User: Which surface of the bacterial DNA-binding protein HU-beta does this antibody cover? Here are the sequences.

Target: MNKSELIEAIANGSGVTKADASRVLDTFMTTVTDALRSGDQVVLPGFGSFSTGNRSARTGRNPQTGETIEIKASRVAKFKAGKSLKEAVQEA

Starting antibody: VH: QVQLVQSGAEMKKPGSSVKVSCKASGGNFIDYEYDWVRQAPGQGLEWMGGIAPLLRYIKYAEKFQGRLTITADRATNTAYMELSSLRFEDTAIYYCAREAVIGPMDVPLAYWGQGTLVTVSS VL: DIVMTQSPLSLPVTPGEPASISCRSNQSLLDDDGDTELNWYLQRPGQSPQVLIYFASNRFPGVPDRFSGSGSGTDFTLKISRVEAEDVGVYYCMQSVTKSITFGPGTKVDIK

Co-folded model of the target and the binder:
């Protein structure tokens, strides 16, 4: 399922136009992005949550030269599925 | 304030059915899982099944598969259970319970109804 | 189904003293997110159950800090640092790692 197919499914299921469904979906994605950039979470009860995690700094090796290099710490965006969603996907 | 208010006590004969309601308030009804737990006199807690209305997902304990039906009505914010082919052993207090969501964690059976006594006798 | 056991099944207590209840499962309660899905409930006489501890060690909002949970894998403990008269009732552990939720048999806590 691609973005256009998702927009059509949302429009049909909620009884709104595809244009309205498209604007809502786009705003959802930008709102989640902004929340995560500010260190906040987005919690959707009964579904799951969006948050940031951390990837620790570590040492690695350049495979070309064999020299030690530093791999910087980073932030990662993640989704944690809620319990009901995890269970629901086990059904065919 | 989350509240779960259940329907009143029932007297039933063997072989009949019982339907128990659980009206929820506090929060958006469809966002949460609702579970049914029973307790026979002097016994422990027995999970029966649950429903996640938003996801249209229903689960049943194997013991009750085939005679337990769990439903939800979004219009009235009410979860239901119906247990058919009642036996004397089905005499129990029937509880509904709702999850709580604390950050990323789903806390199961966090809020409980007052219980509904169902007595099965001849 | 995951089998839950509790020890002791009956625990006479003296107010002001600590109490400890054990719970054991026949399978690990660690889920795929790294959370331990072991929960503790109290049912006071004549009342509905109430949640005390979720995910092994987290106190539910409003639960007094004299209650604490610990453990991992298959072995868990609920502790009451100083028992009060209102703590009388039956304590249940419960696993939610599988969709088929199961409770322990309960531990009845009574005043001596």
């Amino acid at each position: 399922m691609n973005k256009s197919e998702l927009i059509e499914a949302i429009a049909n299921g909620s009884g709104v136009t595809k244009a309205d469904a498209s604007r809502v979906l786009d705003t959802f994605m930008t709102t989640v992005t902004d929340a995560l950039r500010s260190g906040d979470q987005v919690v959707l009860p009964g579904f799951g949550s969006f948050s940031t995690g951390n990837r620790s700094a570590r040492t690695g090796r350049n495979p070309q030269t064999g020299e030690t290099i530093e791999i910087k710490a980073s932030r990662v965006a993640k989704f944690k599925a809620g319990k009901s969603l995890k269970e629901a996907v086990q059904e065919a | 304030q989350v509240q779960l208010v259940q329907s009143g006590a029932e007297m039933k004969k063997p072989g009949s059915s019982v339907k128990v309601s659980c009206k929820a308030s506090g929060g958006n009804f469809i966002d949460y899982e609702y579970d049914w737990v029973r307790q026979a006199p002097g016994q422990g807690l027995e999970w029966m099944g649950g429903i996640a209305p938003l996801l249209r997902y229903i689960k049943y304990a194997e013991k009750f598969q085939g005679r337990l039906t769990i439903t939800a009505d979004r219009a009235t914010n009410t979860a239901y259970m119906e247990l058919s082919s009642l036996r004397f052993e089905d005499t129990a207090i029937y509880y509904c319970a709702r999850e709580a969501v604390i950050g990323p964690m789903d806390v199961p059976l966090a809020y409980w109804g007052q219980g509904t006594l169902v007595t099965v006798s001849s | 189904d995951i089998v839950m056991t509790q020890s002791p099944l009956s625990l006479p207590v003296t107010p002001g003293e600590p109490a400890s209840i054990s719970c054991r499962s026949n399978q690990s309660l660690l889920d795929d997110d790294g959370d331990t899905e072991l929960n503790w409930y109290l049912q006071r006489p004549g009342q509905s159950p109430q949640v005390l501890i979720y995910f092994a060690s987290n106190r539910f909002p409003g639960v007094p800090d004299r209650f604490s949970g610990s453990g991992s894998g298959t072995d868990f403990t609920l502790k009451i640092s100083r028992v009060e008269a209102e703590d009388v009732g039956v304590y249940y552990c419960m696993q939610s790692v599988t969709k088929s939720i199961t409770f322990g048999p309960g531990t009845k806590v009574d005043i001596k």

Reply: It covers the strands and turn around target P45 and G46, the stretch from K80 to G82, and the helix from K83 to A88. The patch mixes nonpolar surface with charged side chains. Numbering runs sequentially along each chain, without an antibody numbering scheme. All structures and binding changes here come from computation, and none is an experimental observation.

User: With the starting antibody as the reference, what do heavy-chain L55→F and light-chain D35→G do together?

Reply: Predicted binding is reduced. The phenylalanine keeps leucine's contacts with target S84 and L85 and adds G46 and F47, but glycine gives up the salt bridge to target K80. Heavy-chain D31 and E33 also lose their hydrogen bonds to the target. Either the bulkier ring or the missing charge could be responsible.

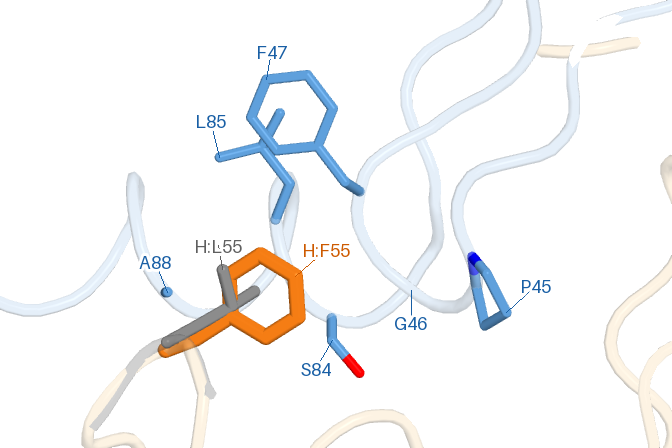
Heavy-chain L55→F near target F47, S84 and L85, with the old side chain gray, the new one orange and the target blue. The close-ups each come from a single predicted structure, whose polar contacts are dashed; the discussion ignores those that don't recur across predictions.

User: What about heavy-chain L54→N?

Reply: This swap is predicted to diminish binding. Leucine in this CDR-H2 position only grazes target P45, and asparagine makes no lasting contact. The backbone hydrogen bond from heavy-chain D31 to target G46 disappears too, so leucine may help position the neighboring loop.

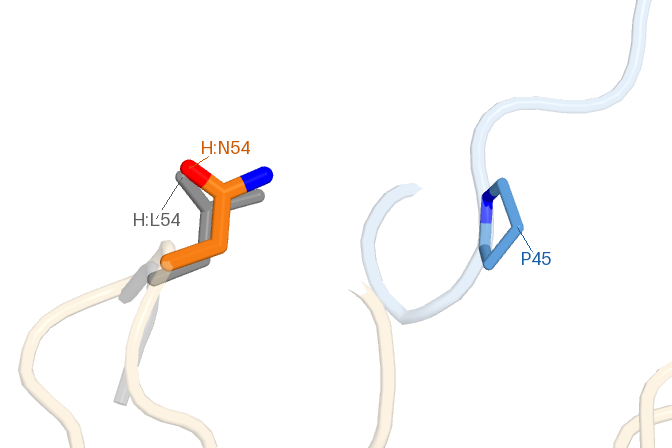
Heavy-chain L54→N beside target P45.

User: And heavy-chain E99→Y, in CDR-H3?

Reply: Predicted binding is weaker. Glutamate hardly reaches target G46, whereas tyrosine rests against it and hydrogen-bonds to its backbone. Heavy-chain D106 meanwhile stops nestling against target K83. The ring may disturb the loop, but the contacts do not clearly explain the result.

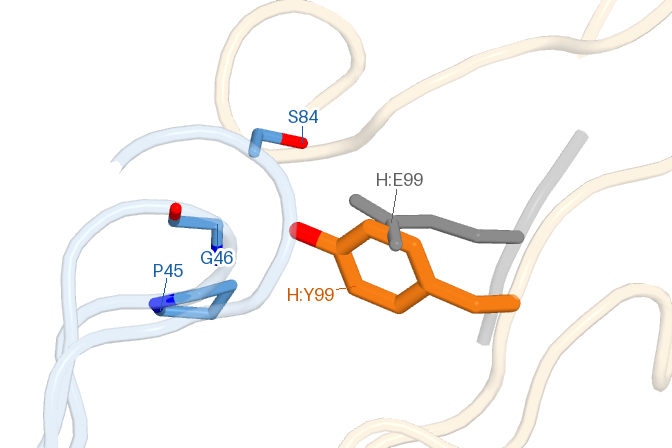
Heavy-chain E99→Y with target P45, G46 and S84.

User: How does light-chain D33→A fare?

Reply: It is predicted to be very harmful. This CDR-L1 aspartate lies against target K80 and forms a salt bridge with K86, a pairing alanine cannot supply. That loss is a plausible cause, though the variant's placement on the target is too uncertain to read new contacts from.

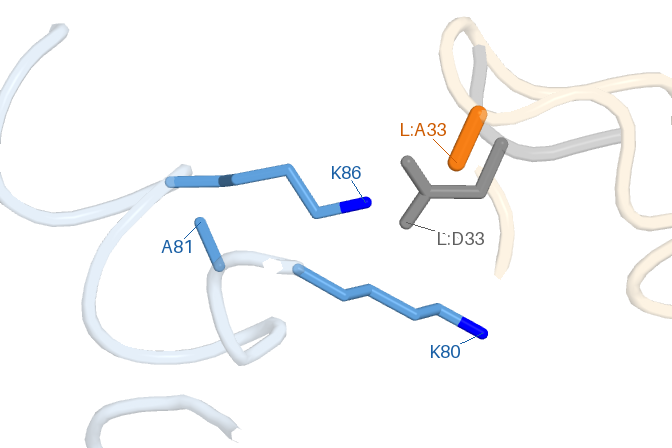
Light-chain D33→A near target K80, A81 and K86.

User: What happens with light-chain E37→D?

Reply: Predicted binding is reduced. Both acids form a salt bridge with target K83, but heavy-chain D106 no longer sits snugly against that lysine. The shorter aspartate may hold K83 in a less suitable position, suggesting that reach matters along with charge.

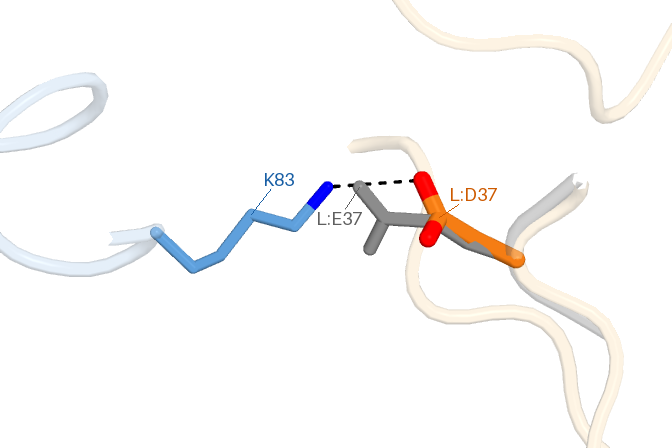
Light-chain E37→D beside target K83.

User: The next trial combines heavy-chain Y57→Q and light-chain D33→N. What is the result?

Reply: The pair is predicted to diminish binding. Tyrosine lies along target E87, A88 and E91, while glutamine keeps the first two contacts and hydrogen-bonds to E91. Asparagine still touches target K80 but cannot form the salt bridge to K86, and heavy-chain E33 loses its hydrogen bond to target S84. This fits a need for charge at light-chain 33, though losing the aromatic ring could also contribute.

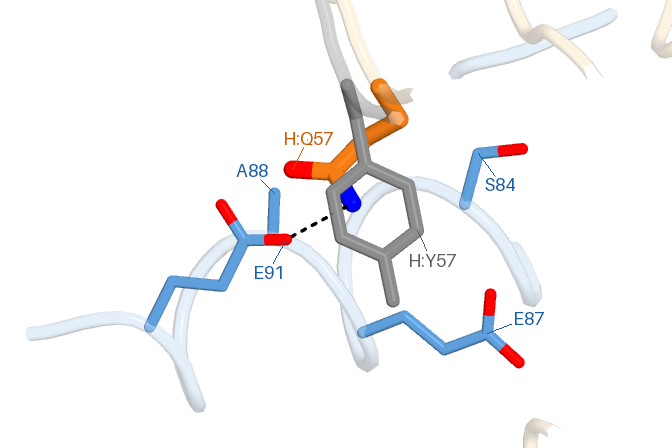
Heavy-chain Y57→Q with target S84, E87, A88 and E91.

User: What does heavy-chain L54→I do?

Reply: Predicted binding is much weaker. Leucine's slight contact with target P45 cannot explain so large a change, and the variant has no reliably modelled binding position. Isoleucine is equally hydrophobic but branches closer to the backbone. Together with the asparagine trial, this suggests that the loop needs both leucine's shape and its nonpolar character.

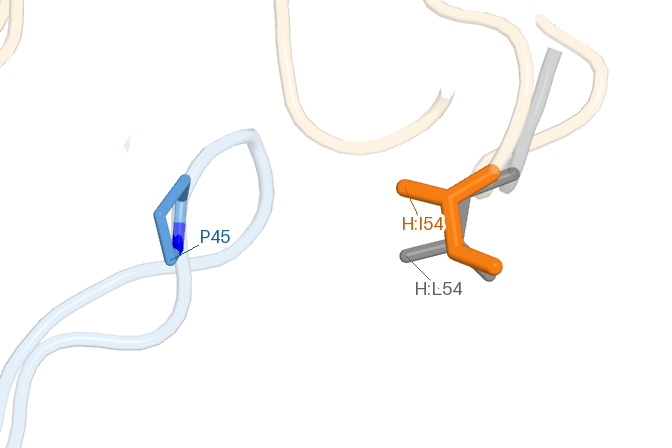
Heavy-chain L54→I near target P45.

User: And light-chain D31→E?

Reply: It is predicted to be harmful. Aspartate just brushes target K86, while the longer glutamate forms a salt bridge with K83. Light-chain D32 loses its own bridge to K86, so the swap rearranges the charge pairs, apparently into a less favorable pattern.

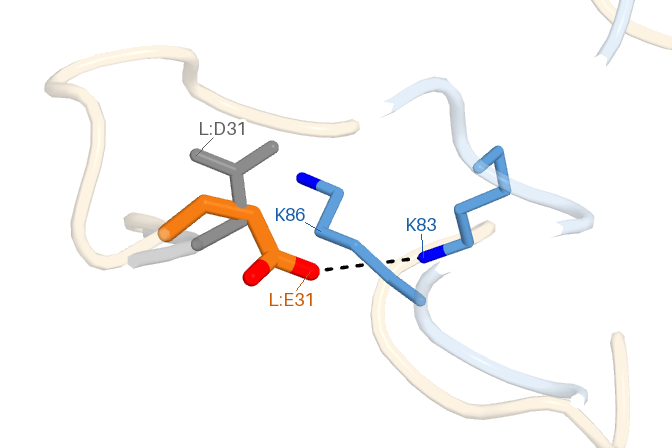
Light-chain D31→E with target K83 and K86.

User: What about heavy-chain K59→S?

Reply: Predicted binding is reduced. This CDR-H2 lysine forms a salt bridge with target E87 on the helix. Serine, short and uncharged, has no stable contact with the target, which probably accounts for the loss.

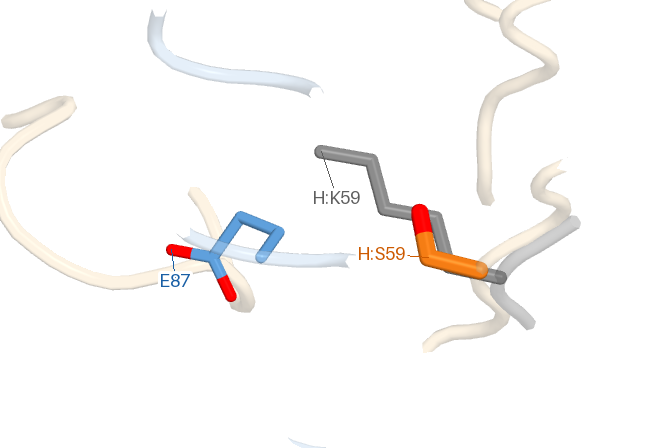
Heavy-chain K59→S beside target E87.

User: And heavy-chain K59→V?

Reply: Here too, predicted binding is weaker. Valine gives up the bridge to target E87 and finds no replacement. Since small polar and nonpolar residues both fall short, this position appears to favor a long, positive side chain.

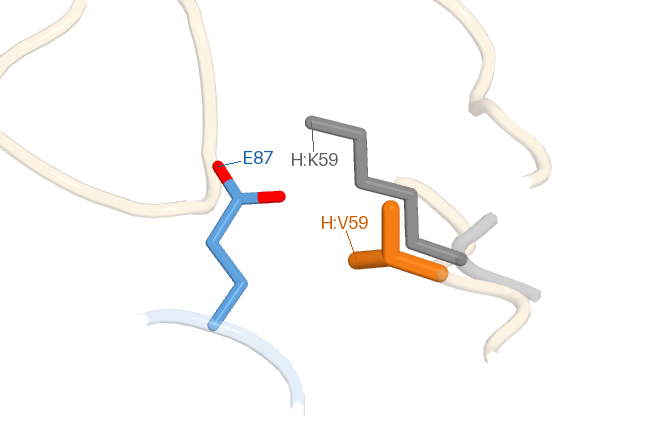
Heavy-chain K59→V beside target E87.

User: How does heavy-chain P104→I, in CDR-H3, compare?

Reply: Predicted binding is essentially unchanged. Proline skims target Q41, S49 and K80, and isoleucine settles more firmly against S49 and K80. However, heavy-chain Y32 loses contact with target P45, and heavy-chain D106 loosens against K83. The gains and losses may cancel, so the starting antibody remains the reference.

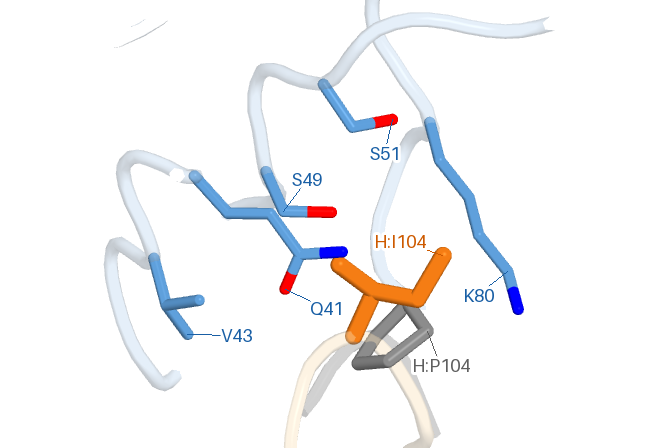
Heavy-chain P104→I with target Q41, V43, S49, S51 and K80.

User: What comes of light-chain D32→V?

Reply: It is predicted to be harmless, with no clear gain, and is not kept. The salt bridge to target K86 shrinks to a glancing contact, while heavy-chain Y57 gains a hydrogen bond to target E87. That bond may compensate, or light-chain D33 may be partner enough for K86.

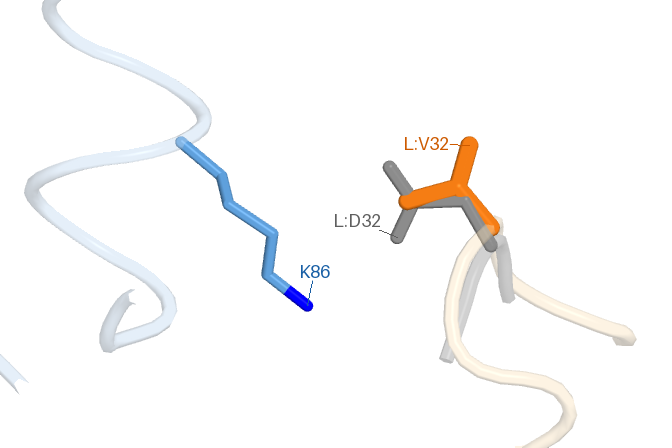
Light-chain D32→V beside target K86.

User: What about heavy-chain D106→E together with light-chain T98→A?

Reply: Predicted binding is improved, and this pair becomes the reference. Glutamate keeps aspartate's hydrogen bond to the backbone of target K83, while its close contact shifts from K83 to G82. Light-chain 98, in CDR-L3, only grazes target K83 and E87 either way.

Elsewhere, heavy-chain Y57 gains a hydrogen bond to target E87, heavy-chain P104 meets target Q41, and heavy-chain E33 is no longer close to the like charge of E87. Glutamate's extra reach may help, but neither swap is tested alone.

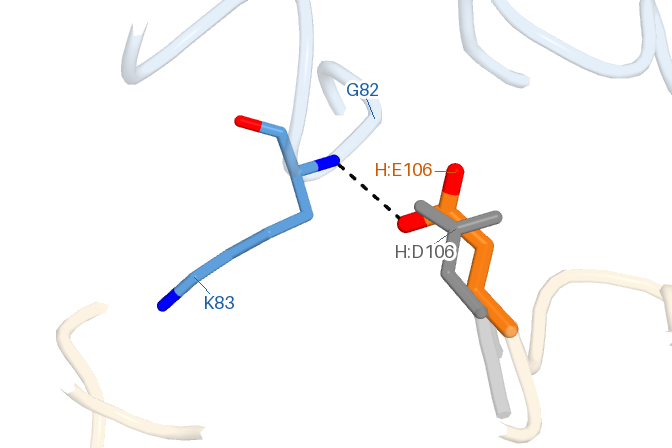
Heavy-chain D106→E with target G82 and K83.

User: On that reference, what does heavy-chain P104→M do?

Reply: It is predicted to boost binding and is carried forward. Proline touches target Q41, whereas methionine extends across Q41, S49 and S51. A long, flexible side chain may follow this strand surface better than compact proline or branched isoleucine, although the isoleucine trial uses a different reference.

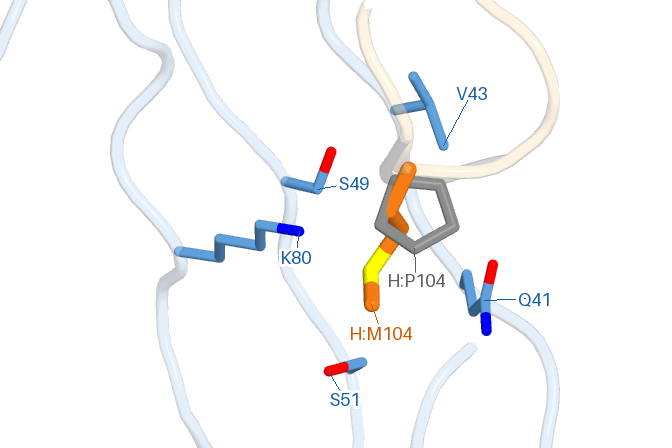
Heavy-chain P104→M with target Q41, V43, S49, S51 and K80.

User: And heavy-chain V101→W?

Reply: Predicted binding is stronger, so tryptophan joins the reference. Valine at this CDR-H3 position now makes only faint contact with target V43 and P45. Tryptophan covers both, plus G46 and G82. Glycines leave the backbone exposed, which probably suits a broad, flat ring.

Heavy-chain Y32 and E106 also gain contact with target P45 and K83, respectively. The gain comes despite heavy-chain Y57 leaving target S84 and heavy-chain E33 again approaching target E87.

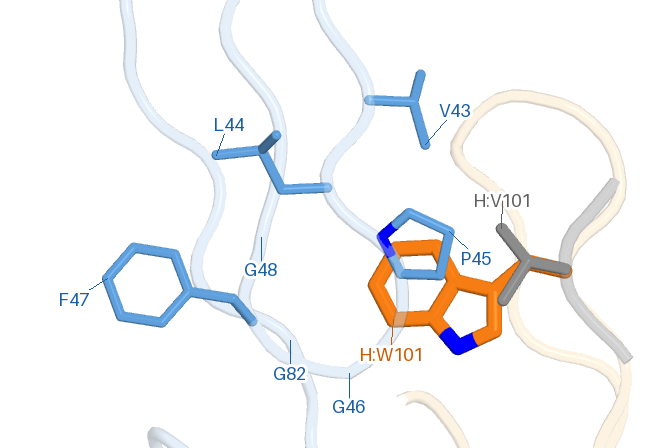
Heavy-chain V101→W with target V43, P45, G46, G82 and neighboring residues.

User: What happens with heavy-chain A52→P and E106→V?

Reply: Predicted binding is sharply reduced, and neither swap is kept. Valine loses glutamate's contacts with target G82 and K83, including the backbone hydrogen bond. Proline, like alanine, scarcely reaches target S84, but may reshape CDR-H2, as heavy-chain P53 and L54 gain contacts with target P45 and S84. Heavy-chain D31 and E33 lose their hydrogen bonds, and heavy-chain Y32 leaves P45. Either swap could drive the decline.

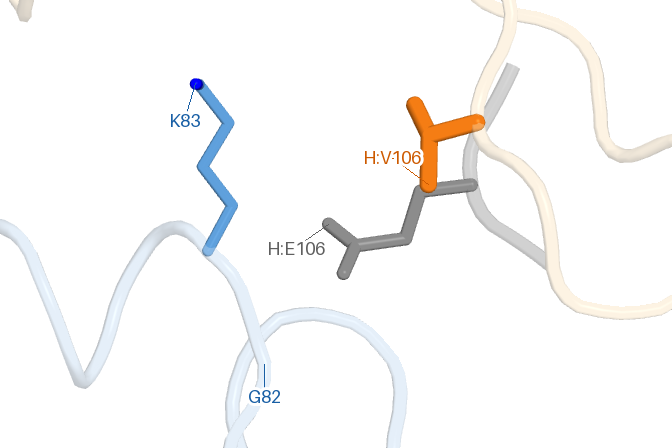
Heavy-chain E106→V with target G82 and K83.

User: Which design comes out best overall?

Reply: It carries heavy-chain V101→W, P104→M and D106→E with light-chain T98→A. Its predicted binding is much stronger than that of the starting antibody, and its interface is modelled with confidence.

Final antibody: VH: QVQLVQSGAEMKKPGSSVKVSCKASGGNFIDYEYDWVRQAPGQGLEWMGGIAPLLRYIKYAEKFQGRLTITADRATNTAYMELSSLRFEDTAIYYCAREAWIGMMEVPLAYWGQGTLVTVSS VL: DIVMTQSPLSLPVTPGEPASISCRSNQSLLDDDGDTELNWYLQRPGQSPQVLIYFASNRFPGVPDRFSGSGSGTDFTLKISRVEAEDVGVYYCMQSVAKSITFGPGTKVDIK

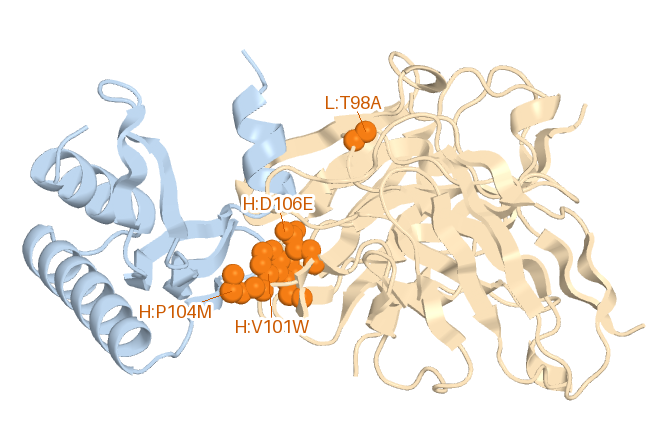
The final complex, with the target pale blue, the antibody pale orange and the changed side chains as orange spheres.

User: So what does this target want from a binder?

Reply: The predictions favor broad coverage of its strands and turn by CDR-H3. That means a large aromatic at heavy-chain 101 over target V43, P45, G46 and G82, and a long, flexible side chain at heavy-chain 104 across Q41, S49 and S51. Glutamate at heavy-chain 106, hydrogen-bonded to the target K83 backbone, belongs to the best design, though its separate contribution is unknown.

They also favor matched charges: light-chain D33 for target K86, light-chain E37 for K83 and heavy-chain K59 for E87. Light-chain D35 pairs with target K80, and heavy-chain L55 and Y57 lie along the helix, but these are only changed in combination. Light-chain 32 tolerates valine.

The predictions argue against replacing heavy-chain L54, putting tyrosine at heavy-chain 99, removing the charge at light-chain 33 or heavy-chain 59, and altering acid length at light-chain 31 or 37. Added contacts seem to help most when the surrounding hydrogen bonds and salt bridges survive.